# Designing a minibinder against a Saccharothrix AcrR family regulator

The target is an AcrR family transcriptional regulator from Saccharothrix.

Target sequence: MMARQREPGTRDRILDTAARLFTEHGVRAVGMQRIVDECGCGKNLLYREFPGKDALVVAHLARIRSLWMDQVEQATAPLVDDPAAQLVAITRLAAGQVGEVDYRGCAFRNCFTEFPDHEVGRFAADHLADVRAHIGELTRQTGLPNPELLAERIWLVIEGMYATAAHPGGERAGEVGVALVAELTGTTPTTNRSQHPA

Starting binder: MSEELTPEEKEEVKEIVKELVAIMKENKIPLFRMFGVIALVELGGKPDDPEFQKEVAEKLKVSLETAKKILELLKKRGVGDIRRELVKS

All structures and binding effects described here are computed predictions, not experimental results.

## Helix 2 and the target's Arg65

The first variant, A39F, ranks better than the start and becomes the running best. In the binder's helix 2, Ala39 sat against the target's Arg65 and Ser66, whereas Phe39 packs on Ala62, Arg65 and Phe123, probably covering surface that a methyl group cannot. Elsewhere, binder Leu31 gains contact with target Ala133 and Glu137, while binder Glu42 loses its salt bridge to Arg65 and its packing on Phe123.

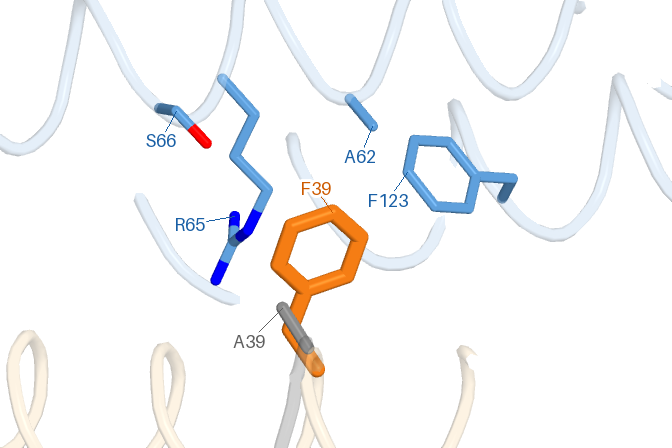
A39F beside target Ala62, Arg65, Ser66 and Phe123, with the old binder laid onto the new pose, the old side chain gray, the new one orange and the target's residues blue. These views use one predicted model apiece and draw its polar contacts as dashes; the text counts only contacts that most of the models share.

P30L with E42R ranks far worse, and the complex is no longer predicted with confidence. The binder's loop residue Pro30 only grazed target Glu137, and Glu42 had no stable contact. A freer loop or a positive charge near Arg65 could be responsible, but the mutations cannot be separated.

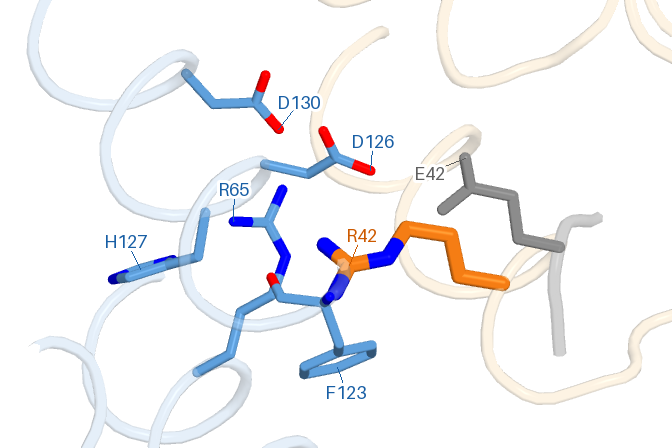
E42R laid onto the earlier design's pose, with target Arg65, Phe123, Asp126, His127 and Asp130.

With F39I, the design ranks far worse and has no reliable placement on the target. Isoleucine is hydrophobic too, so the packing on Ala62, Arg65 and Phe123 seems to need the reach or flat face of the ring.

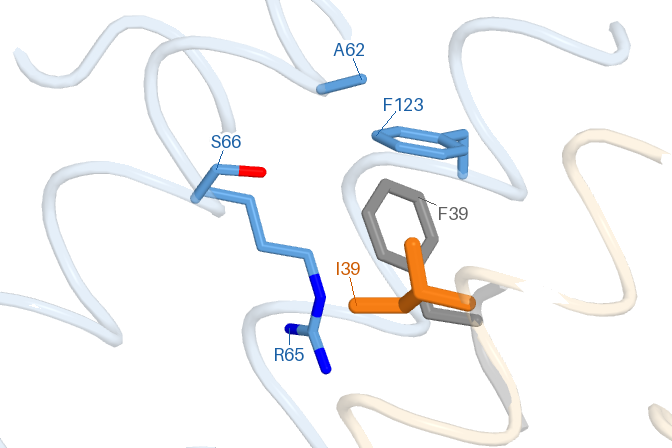
F39I laid onto the earlier design's pose, with target Ala62, Arg65, Ser66 and Phe123.

## The N-terminal end of helix 2

F35N ranks far worse, leaving the binding mode uncertain. Binder Phe35 lay against target Asp130 and Ala133, and asparagine may be too short to replace it, besides being a poor helix former.

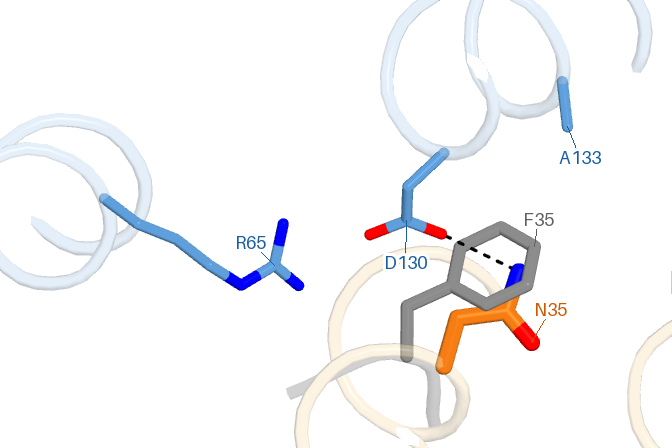
F35N with target Arg65, Asp130 and Ala133.

At the same position, F35M also ranks far worse. Met35 still packs on Asp130 but loses Ala133. Being a flexible chain with no side-chain hydrogen-bond donor, it may offer little in exchange for the ring.

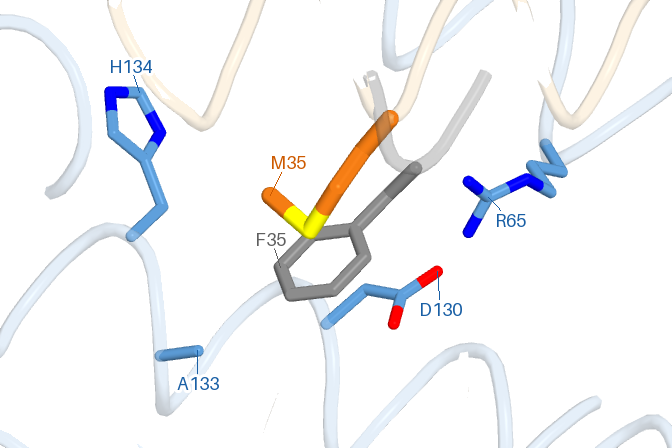
F35M with target Arg65, Asp130, Ala133 and His134.

The L31K variant ranks far worse. Binder Lys31 keeps leucine's backbone hydrogen bond and packing with target Glu137, but loses Ala133 and lies near the like charge of target Arg140. No salt bridge to Glu137 forms, so the new charge appears to be mostly a cost.

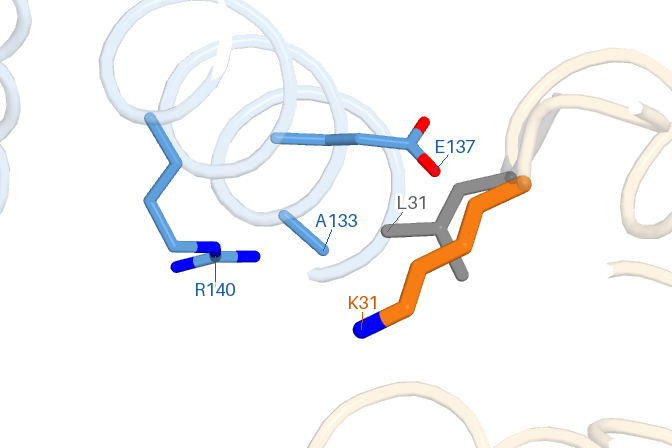
L31K with target Ala133, Glu137 and Arg140.

F32S ranks far worse, with no trustworthy model of the complex. Binder Phe32 packed among target Met69, Val72, Glu73 and His134, and serine presumably leaves this partly hydrophobic patch unfilled.

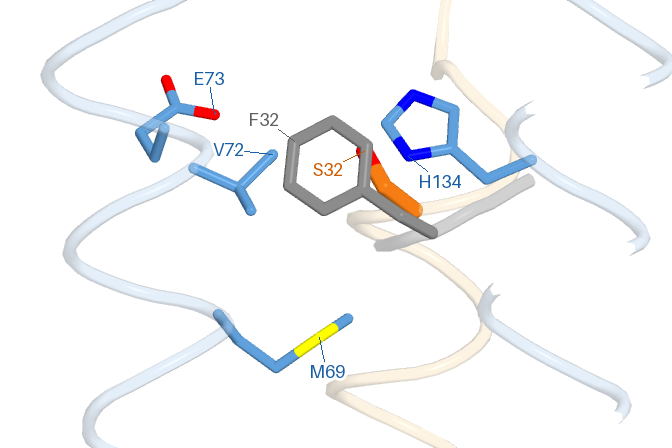
F32S with target Met69, Val72, Glu73 and His134.

## Helix 5 and the neighbouring face of helix 2

R84K ranks about the same and is not carried forward. In the binder's helix 5, Arg84 only brushed target Asp126, and lysine makes no lasting contact, so there was apparently little to lose.

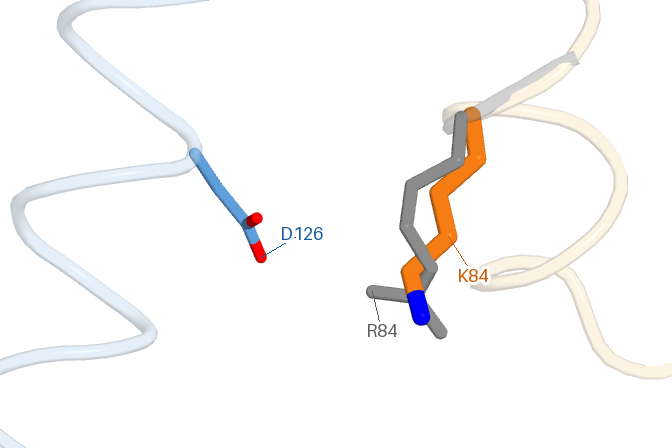
R84K with target Asp126.

Together, F35Q and V87R rank better, and the running best takes both. Binder Gln35 gives up Ala133 but still packs on Asp130 and hydrogen-bonds to its backbone, perhaps combining the reach asparagine lacks with the donor methionine lacks. Binder Val87 touched only Ala133, while Arg87 lies along target Ala129, Asp130 and Ala133 and forms salt bridges with Asp126 and Asp130. Arginine suits this acidic surface, though the gain belongs to the pair.

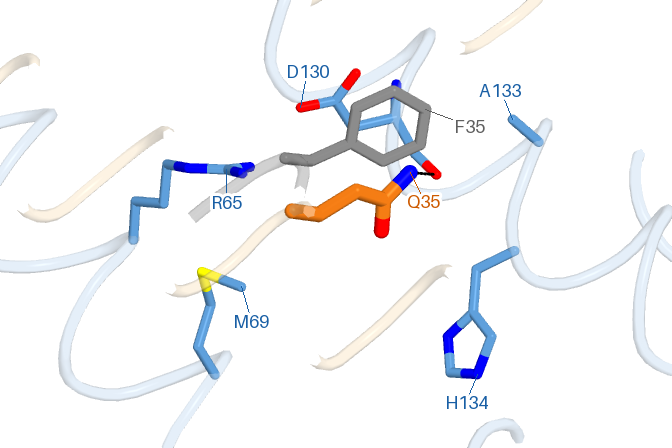
F35Q with target Arg65, Met69, Asp130, Ala133 and His134.

L43E leaves the ranking essentially unchanged and is dropped. Binder Leu43 made glancing contact with target Ala62 and Ser66. Glu43 forms a salt bridge with Arg65, as does binder Glu42, but Phe39 loses Ala62. The lost packing and the cost of desolvating the charges may cancel the new ion pairs.

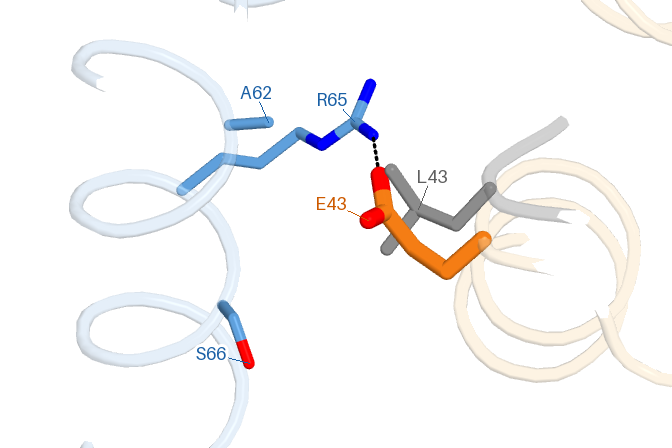
L43E with target Ala62, Arg65 and Ser66.

Combining R83T with R87V ranks far worse and gives no dependable pose. Binder Arg83 had packed on Asp126 and Asp130 and formed a salt bridge with the latter. Short, branched residues replace both it and Arg87, probably leaving the target's aspartates without adequate partners.

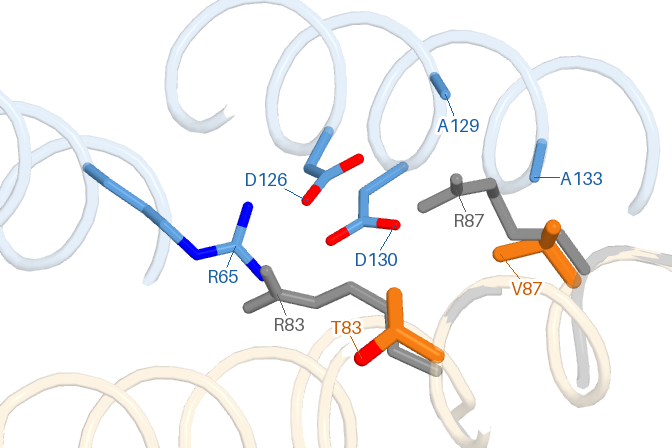
R87V and R83T with target Arg65, Asp126, Ala129, Asp130 and Ala133.

## Around the target's Val72 and His134

F32Y ranks worse. Binder Tyr32 keeps phenylalanine's packing partners and adds a hydrogen bond to target Glu73, so the contacts do not explain the decline. Possibly the hydroxyl costs more to bury than its bond returns.

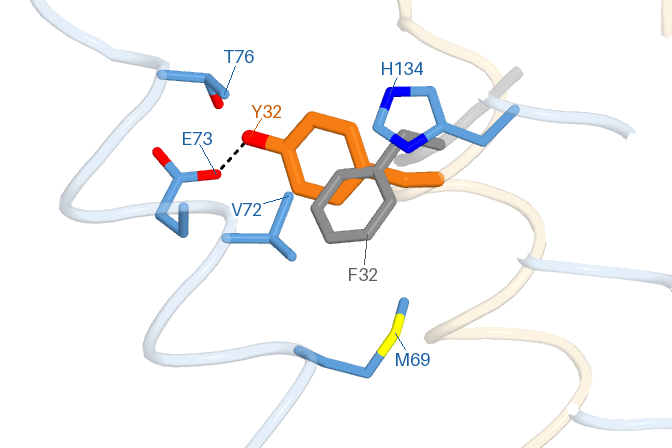
F32Y with target Met69, Val72, Glu73, Thr76 and His134.

The variant carrying F32H, R33Y and R87Y ranks far worse. Binder His32 packs on target His134 and hydrogen-bonds to it, but loses Met69, Val72 and Glu73. Tyr33 trades arginine's salt bridge to Glu73 for a hydrogen bond and packing, and Tyr87 swaps its salt bridges for a hydrogen bond to Asp130. Hydrophobic coverage and charge pairing decline together, so no single mutation can be blamed.

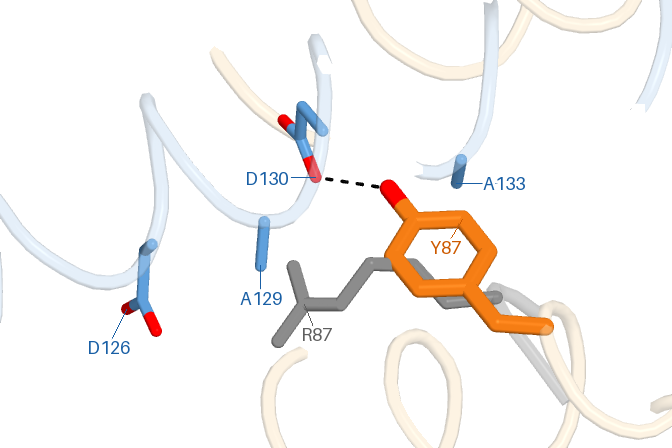
R87Y with target Asp126, Ala129, Asp130 and Ala133.

P30D, F32L and R83N together rank far worse. Binder Asp30 skims target Glu137 as proline did, but brings a like charge. Leu32 touches the same residues as the ring, perhaps less fully, and Asn83 reduces arginine's packing and salt bridge to a hydrogen bond with Asp130. Any of these could contribute.

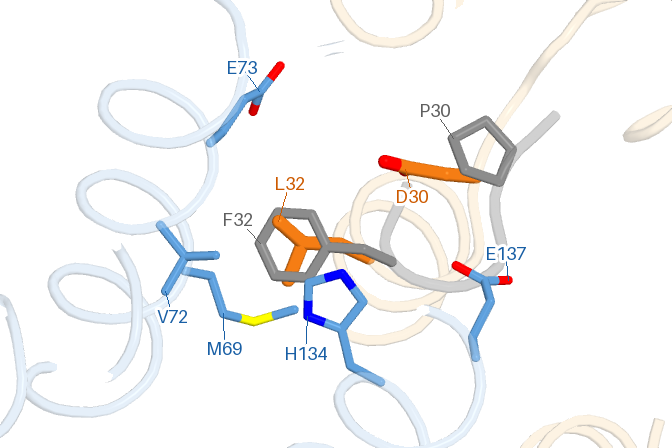
F32L and P30D with target Met69, Val72, Glu73, His134 and Glu137.

## The middle of helix 2

G36R ranks better and joins the running best. Binder Gly36 hardly reached target Met69, whereas Arg36 packs against it and forms a salt bridge with target Asp70. An aliphatic stem with a charged tip suits this pair of neighbours, and replacing glycine may also steady the helix.

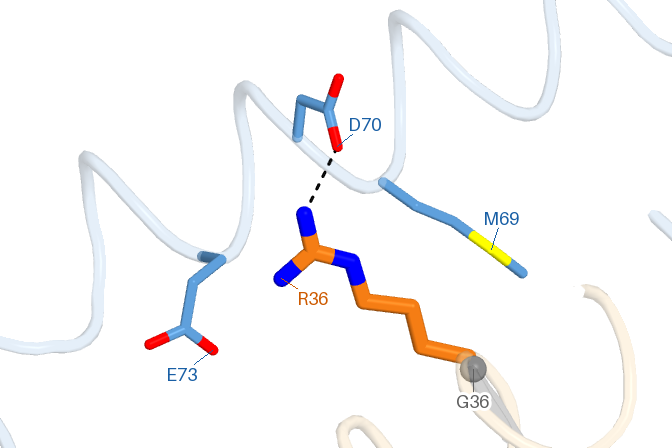
G36R with target Met69, Asp70 and Glu73.

For V41I, the ranking is about the same, and valine stays. Neither side chain makes sustained contact with the target, which fits the lack of effect.

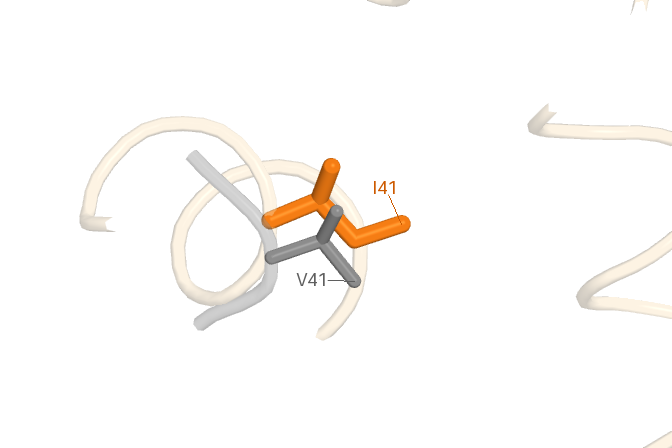
V41I, with no target residue close enough to be drawn.

## The target's Asp126 and Asp130

M1S, E42Q and R83Q together rank better, and all are carried forward. Binder residue 1 makes no stable contact either way, and Gln42 loses glutamate's marginal contact with target Arg65 and Phe123. Binder Arg83 formed salt bridges with Asp126 and Asp130 but also sat near the positive Arg65. Gln83 packs on both aspartates and hydrogen-bonds to Asp130 without that repulsion. This is a plausible source of the gain, although the mutation is not tested alone.

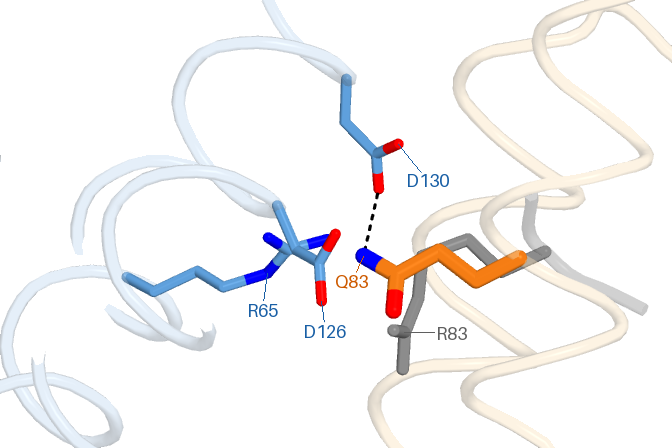
R83Q with target Arg65, Asp126 and Asp130.

R87Y on its own ranks far worse. Binder Tyr87 still packs on Ala129, Asp130 and Ala133 and hydrogen-bonds to Asp130, but the salt bridges and the bond to the Asp126 backbone are gone. With the same packing partners retained, the likely explanation is the loss of arginine's charge and hydrogen bonding.

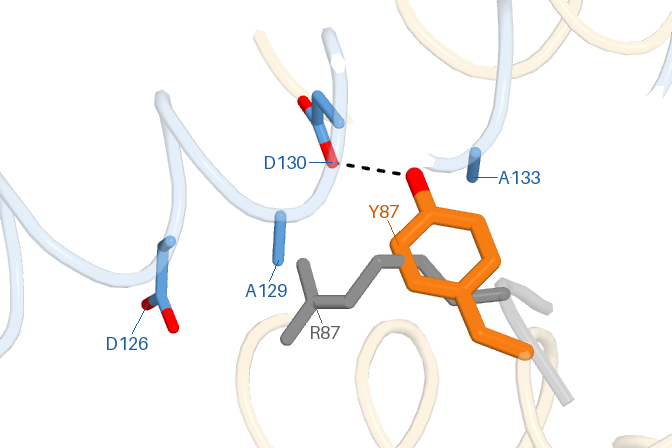
R87Y with target Asp126, Ala129, Asp130 and Ala133.

## What this target wants from a binder

The best design overall carries M1S, F35Q, G36R, A39F, E42Q, R83Q and V87R. It ranks far better than the start, and its interface is predicted with confidence.

Final binder: SSEELTPEEKEEVKEIVKELVAIMKENKIPLFRMQRVIFLVQLGGKPDDPEFQKEVAEKLKVSLETAKKILELLKKRGVGDIQRELRKS

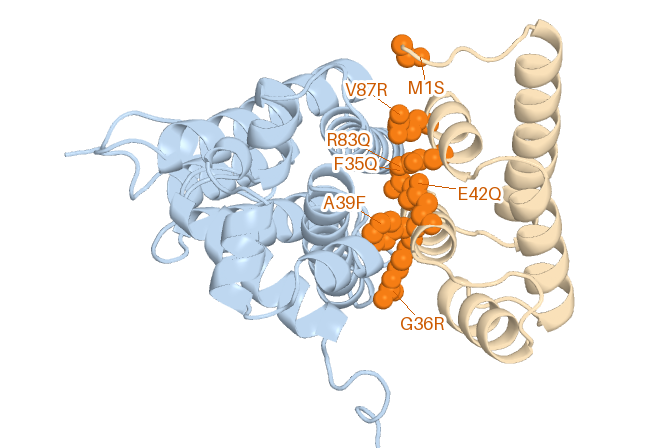
The whole final complex, with the target pale blue, the binder pale orange and side chains that differ from the start as orange spheres.

The predictions favor hydrophobic anchors along the binder's helix 2: leucine at 31 against target Ala133 and Glu137, phenylalanine at 32 among Met69, Val72, Glu73 and His134, and phenylalanine at 39 by Ala62, Arg65 and Phe123. They also favor arginines facing the target's acids, with binder Arg36 on Asp70 and Arg87 on Asp126 and Asp130. Binder Arg33 pairs with Glu73, though its contribution is never isolated. Glutamines at binder positions 35 and 83 fit around Asp130, each supported only in combination with other mutations.

The predictions disfavor serine or tyrosine at binder position 32, isoleucine at 39, asparagine or methionine at 35, and tyrosine at 87. Positive charge near the target's Arg140, and possibly Arg65, also looks unfavorable. The substitutions tried at 41, 43 and 84 make little difference, and an added salt bridge or hydrogen bond does not by itself improve predicted binding.